# Nanobody mutations against an ARMC9 CTLH-like domain-containing protein

The target is an ARMC9 CTLH-like domain-containing protein from Mesangiospermae.

Target sequence: MVLITTFSKLEVSILRYYIVQAVQFGRKDKLTEFFGIYGNDLLQSGQDWTPWFAIPYLKNPSLDPQFRVYFSREWFDALHLSFRNFLSEIFNGTHILQQKLCLMF

Starting nanobody binder, numbered sequentially: QVQLVESGGGLVQAGDSLRLSCAASGRASVSLFMGWFRQAPGKERERVASIFSLVEATDYADSVKGRFTISRDNAKRTLYLQMNTLKPEDTAVYYCAAFRAFLRLYWGQGTQVTVSS

The predicted pose of the binder on its target:
């Protein structure tokens, strides 16, 4: 059986960061919308997404051992660098798109 | 396998409008980053517009700002380019592009846009 992955490593990280940002900004509406759009694709991409569907129901995901790394400055800094490098190579370093990683909401 | 199919090109006069569509399937249909590129004869392919669909953020080449609008219908998995106030210098083959693994883009076959004066 061949498992087909629908998302790149960078895209997985961006999607997870979006969920984290929505949690931090109290945007449950955006979490509902997000899972409505991407839920089926996430489930088909592998089981590493299953805990993420529960994140809207956790009281403090930033303290949960499964999720706390995604709330860290170090994880965000690594993602930001990868995103910037991607934009520089594919989209000529589009400044507006880079700003959206910092200010999604 | 073809994952991006452009349509909507044609021959128009300066000042006219056109709307390009790009139907996405497979991996391209869930890409977070898509864009429109164009290539005029004898020139390099250039970026026209980009979209980060997750937060609906858009960006444009200076030559098309205020005239072109990129948008995406996530339910239909379709990317659009609304082109207003077309000029002869907009004449090119227009390509839809979507991010794939390892920093590569999927490309469509292109649709010709010709703007006469």
């Amino acid at each position: 059986m061949v498992l087909i992955t629908t998302f790149s490593k960078l895209e997985v990280s961006i999607l997870r960061y979006y969920i984290v940002q929505a949690v931090q900004f109290g945007r449950k509406d955006k979490l509902t919308e997000f899972f409505g759009i991407y839920g089926n694709d996430l489930l088909q991409s592998g089981q590493d997404w299953t805990p993420w569907f529960a994140i809207p129901y956790l009281k403090n995901p930033s303290l949960d051992p499964q999720f706390r790394v995604y709330f860290s400055r170090e994880w965000f800094d690594a993602l930001h660098l990868s995103f910037r490098n991607f934009l520089s190579e594919i989209f000529n370093g589009t400044h507006i798109l880079q700003q959206k990683l910092c200010l999604m909401f | 396998q073809v994952q991006l199919v452009e349509s909507g090109g044609g021959l128009v006069q300066a000042g006219d409008s056109l709307r390009l569509s790009c139907a996405a399937s497979g991996r391209a249909s869930v890409s977070l980053f898509m864009g429109w590129f164009r290539q005029a004869p004898g020139k390099e392919r250039e970026r026209v517009a980009s979209i980060f669909s997750l937060v609906e953020a858009t960006d444009y080449a200076d030559s098309v700002k205020g005239r072109f609008t990129i948008s995406r219908d996530n339910a239909k998995r379709t990317l659009y380019l609304q082109m207003n106030t077309l000029k002869p210098e907009d004449t090119a083959v227009y390509y839809c592009a979507a991010f794939r693994a390892f920093l590569r883009l999927y490309w469509g076959q292109g649709t010709q846009v010709t703007v006469s004066s």

All structures and outcomes here are computed predictions, unverified by measurement.

## 1. F33I/D59E

Q: The binder's F33 rests against target I14, F83, F86 and F91, and its D59 against target T94. Is binding impaired by F33I/D59E?

A: Yes, predicted binding is severely impaired, and no reliable pose emerges. Isoleucine may be too small to replace a ring among the target's phenylalanines, though the two mutations are not separated here.

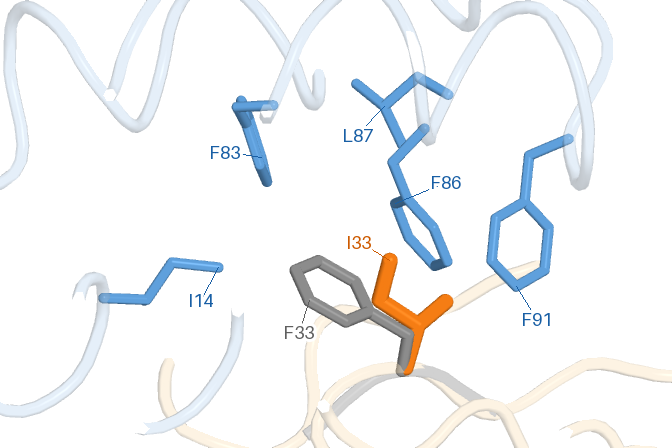
F33I overlaid on the parent's pose near target I14, F83, F86, L87 and F91, with the old side chain gray, the new orange and target residues blue. Only one of the repeated predictions is pictured each time, with dashes for its possible hydrogen bonds; a bond that most other predictions lack is treated as absent in the text.

## 2. L32I/F33R

Q: Binder L32, beside F33 in CDR1, touches target E11, I14, L15 and Y38. Does L32I/F33R hold the target more firmly than the parent sequence does?

A: No, far less firmly in the model, which cannot place the binder confidently. Burying arginine's charge in a hydrophobic patch is a likely cause, though L32I may contribute.

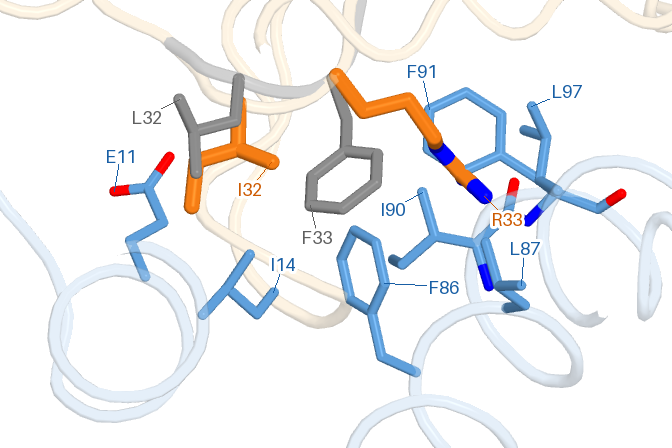
L32I/F33R overlaid on the parent's pose, with target E11, I14, F86, I90 and F91.

## 3. S50W/L54V/F99Y

Q: Binder S50 meets target F91; L54 meets target L15, Y18, F34 and Y38; and F99 meets target S8, E11 and F86. Tell me if S50W/L54V/F99Y compromises binding.

A: Yes, predicted binding is badly compromised, leaving no dependable pose. Tryptophan may crowd serine's space, and valine may fall short of leucine's partners.

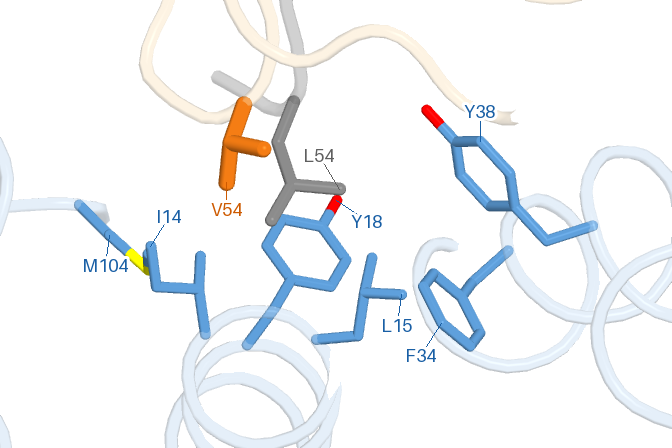
L54V with target L15, Y18, F34 and Y38.

## 4. L32F/L103K

Q: Binder L32 lies against the target helix bearing I14 and L15, while L103 grazes target E89 and I90. Is binding impaired by L32F/L103K?

A: Yes, it is predicted to suffer greatly. With the pose uncertain, contacts cannot show whether the added ring or the added charge matters more.

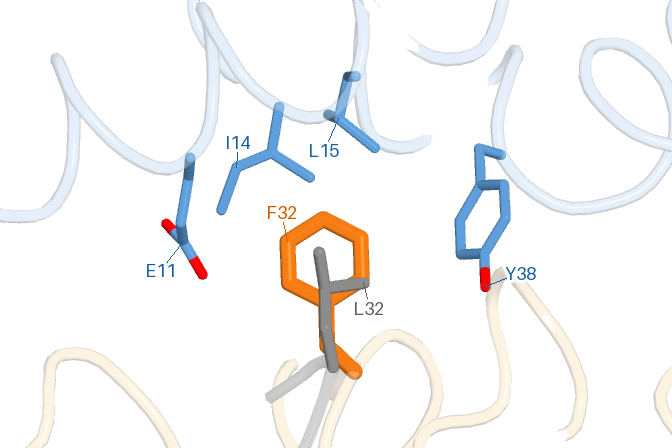
L32F with target E11, I14, L15 and Y38.

## 5. D59N/A101D/L105P

Q: Binder D59 touches target T94, A101 brushes target S8, and L105 rests on target I90. I'm curious whether D59N/A101D/L105P leaves the target more firmly bound.

A: Yes, more firmly by prediction, and this variant becomes the parent sequence. N59 keeps target T94, D101 settles against target S8, and P105 has no lasting contact. Binder N74 and R77 gain target I37, the latter through a backbone hydrogen bond, while binder R47 and F99 lose target F91 and F86, respectively. A reshaped CDR3 may reseat the binder, but no single mutation can be credited.

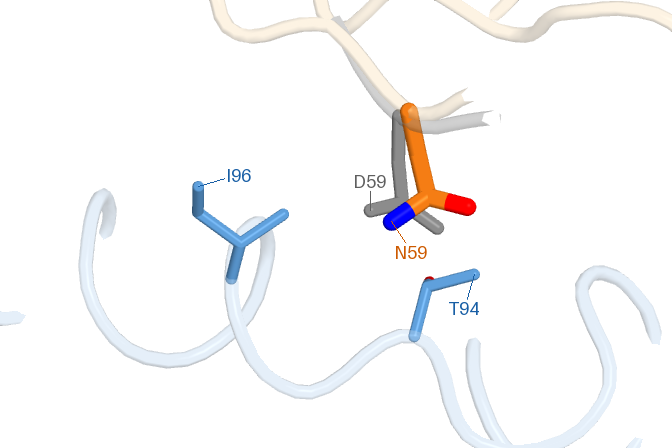
D59N with target T94 and I96.

## 6. N59E

Q: Binder N59 sits in CDR2 against target T94. Tell me if N59E compromises binding.

A: It doesn't; it strengthens predicted binding and is carried forward. E59 lies against target I96 and L97. Glutamate is one carbon longer than asparagine or aspartate, so reach probably helps, although charge may also matter.

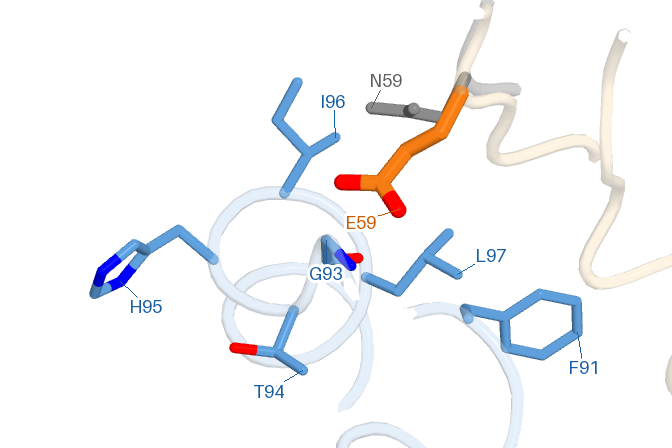
N59E with target T94, H95, I96 and L97.

## 7. S50I

Q: Binder S50, in CDR2, touches target F91. Is binding impaired by S50I?

A: Yes, modelled binding is severely impaired, with no trustworthy pose. Although isoleucine is hydrophobic like its target neighbor, its branched side chain probably lacks room. That would also fit the variant containing S50W.

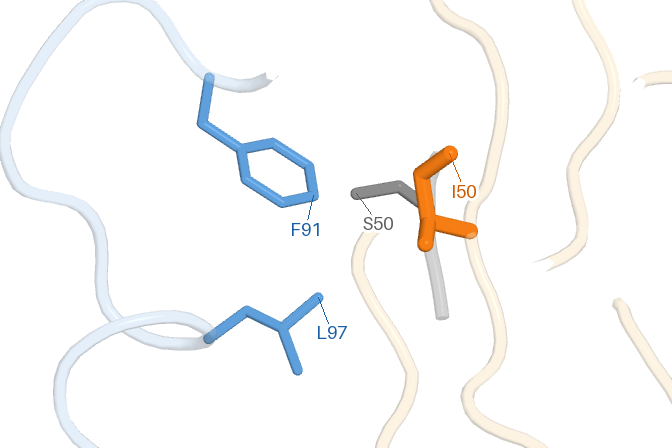
S50I with target F91 and L97.

## 8. T58I

Q: Binder T58 only skims target I96 and L97. I'd appreciate your insight: does T58I give a firmer hold than the parent sequence?

A: No, the predicted hold is less firm. I58 skims the same residues, so the contacts do not explain the decline.

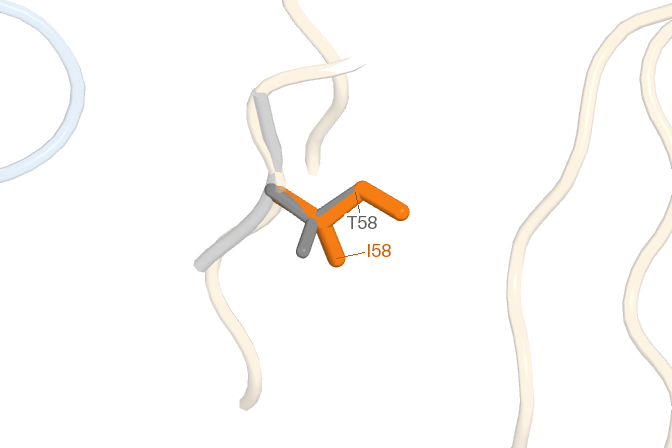
T58I, with no target residue close enough to draw.

## 9. L54P/V55Y/F99S

Q: Binder L54 nestles among target L15, Y18, F34 and Y38; V55 meets target Y18, K100 and M104; and F99 now meets target I90 and F91. Tell me if L54P/V55Y/F99S compromises binding.

A: Yes, computed binding is heavily compromised, and the binder finds no clear position. Proline may distort CDR2, tyrosine may crowd it, and serine gives up a hydrophobic ring. Any of these could be responsible.

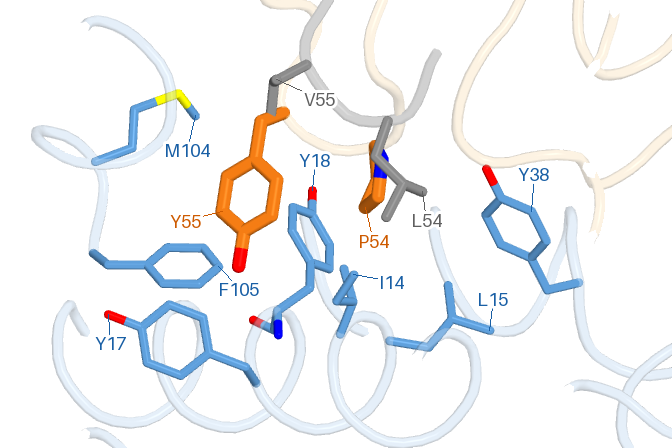
L54P and V55Y with target L15, Y17, Y18, Y38 and M104.

## 10. L54N/T58L

Q: Binder L54 occupies the largely aromatic site around target Y18, and T58 lightly touches target I96 and L97. Is binding impaired by L54N/T58L?

A: Yes, predicted binding drops sharply, without a reliable pose. Asparagine's polar amide probably suits that site poorly, though losing T58 may add to the cost.

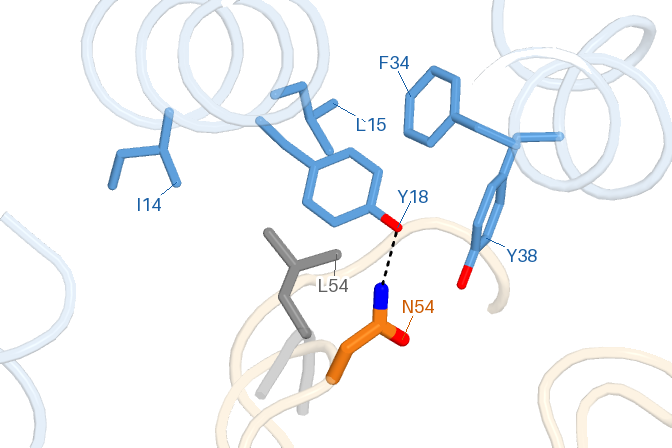
L54N with target I14, L15, Y18, F34 and Y38.

## 11. E59D/D101L

Q: Binder E59 contacts target I96 and L97, and D101 contacts target S8. Does E59D/D101L leave the target more firmly bound?

A: No, far less firmly in the prediction. D59 only grazes target T94, consistent with a need for reach. L101 meets target L10, E11 and F86, binder V30 gains target Y38, and binder F102 loses target N85. New hydrophobic contacts evidently do not guarantee a better design.

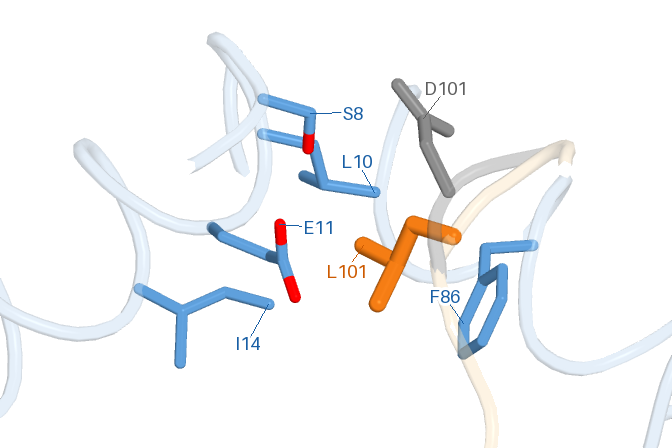
D101L with target S8, L10, E11, I14 and F86.

## 12. S53L/F99W

Q: Binder S53 brushes target Y38, and F99 leans on target I90 and F91. Tell me if S53L/F99W compromises binding.

A: No, predicted binding stays about the same, and the parent sequence is retained. L53 remains peripheral, W99 adds target F86, and binder L54 adds target I14. Binder F102 loses target N85 and E89, perhaps offsetting those gains.

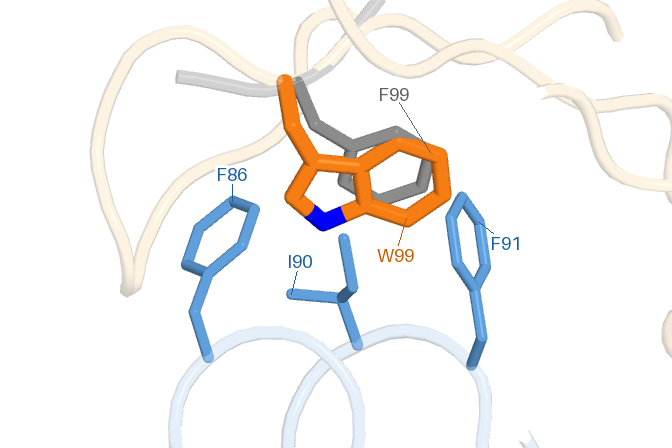
F99W with target F86, I90 and F91.

## 13. R27Q

Q: Binder R27, in CDR1, forms a salt bridge with target E11 and a hydrogen bond to the backbone of target T6. Is binding impaired by R27Q?

A: No, it's roughly preserved in the model, and the parent sequence stays. Q27 bonds to the backbone of target I4 instead, suggesting that this salt bridge is dispensable.

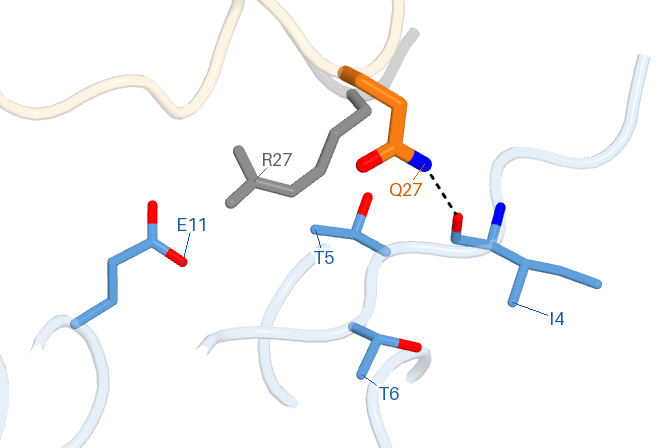
R27Q with target I4, T5, T6 and E11.

## 14. L32F/D101A

Q: Binder L32 now touches target I14 and L15, and D101 touches target S8. I'm curious whether L32F/D101A grips more firmly than the parent sequence.

A: No, the expected grip is far weaker. F32 keeps leucine's partners and A101 meets target L10 and F86, but binder L54 loses target F34, and binder F102 loses target N85 and F86. Either mutation might displace neighboring side chains.

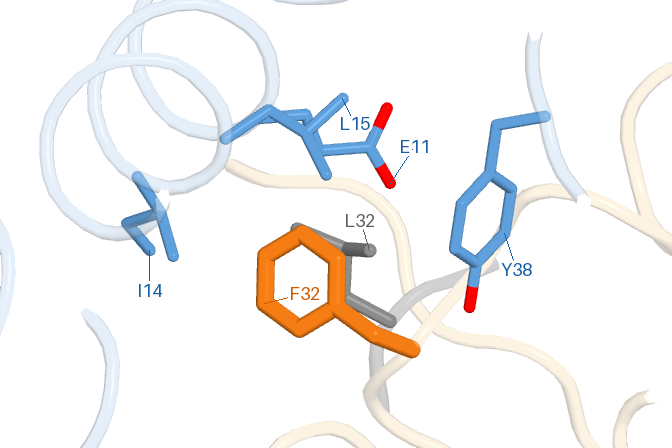
L32F with target E11, I14, L15 and Y38.

## 15. R27S/F99W

Q: Binder R27 engages target T6 and E11, while F99 rests on target I90 and F91. Tell me if R27S/F99W compromises binding.

A: It doesn't; predicted binding strengthens, and both mutations enter the parent sequence. S27 makes no persistent contact, and W99 keeps the same partners. Binder A75 gains target I37, while binder F102 loses target N85, F86 and E89. These contacts do not readily explain the gain, and since F99W was neutral alongside S53L, neither mutation earns sole credit.

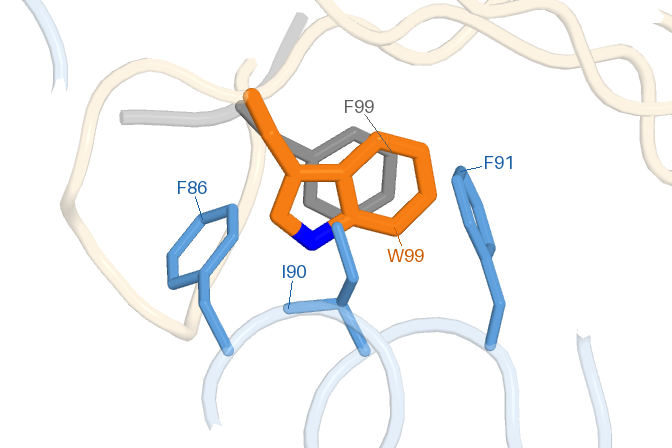
F99W with target F86, I90 and F91.

## 16. F33K/V55P/E59V

Q: Binder F33 sits among target I14, F83, F86, L87, I90 and F91, and V55 meets target Y18, K100 and M104. Binder E59 touches target T94, I96 and L97, hydrogen bonding to the I96 backbone. Is binding impaired by F33K/V55P/E59V?

A: Yes, predicted binding is greatly impaired, and no convincing pose remains. Lysine probably puts charge into a hydrophobic pocket, proline may strain CDR2, and valine's side chain cannot hydrogen bond.

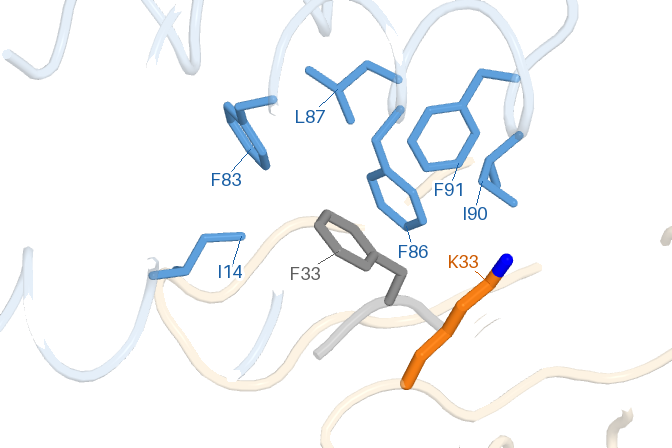
F33K with target I14, F83, F86, L87, I90 and F91.

## What this target wants from a binder

The best design carries R27S/D59E/F99W/A101D/L105P and is predicted to bind far better than the start, with a confidently modelled interface.

Final sequence: QVQLVESGGGLVQAGDSLRLSCAASGSASVSLFMGWFRQAPGKERERVASIFSLVEATEYADSVKGRFTISRDNAKRTLYLQMNTLKPEDTAVYYCAAWRDFLRPYWGQGTQVTVSS

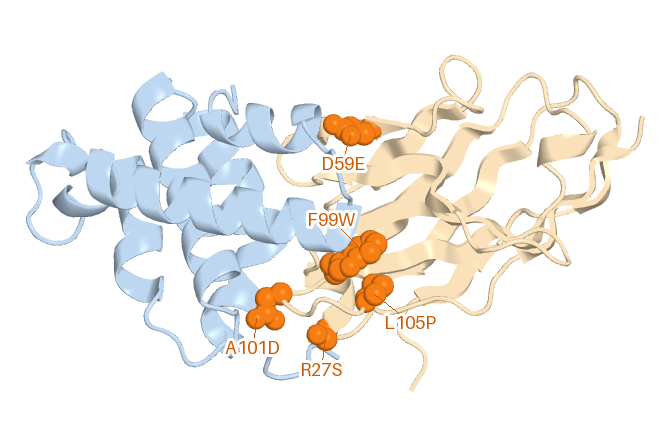
The final complex, with the target pale blue, the binder pale orange and side chains differing from the start as orange spheres.

The predictions favor a hydrophobic core against the target's helices: aromatic binder F33, F52 and W99 around target I14, F83, I90 and F91, and aliphatic binder L32, L54 and V55 around target L15 and Y18. They favor a small residue at binder position 50, threonine over isoleucine at 58, and glutamate at 59, each supported by a single mutation.

Polar contacts complete the modelled interface: binder R77 and R100 form salt bridges with target D41 and E11, respectively, and binder D101 lies against target S8. Binder position 27 needs no arginine.

The predictions disfavor bulk at binder position 50. Variants that replace L32, F33, L54, V55 or D101 also fare far worse, though always with several mutations at once. The cautious reading is to keep charge and proline out of the core and preserve its side-chain shapes.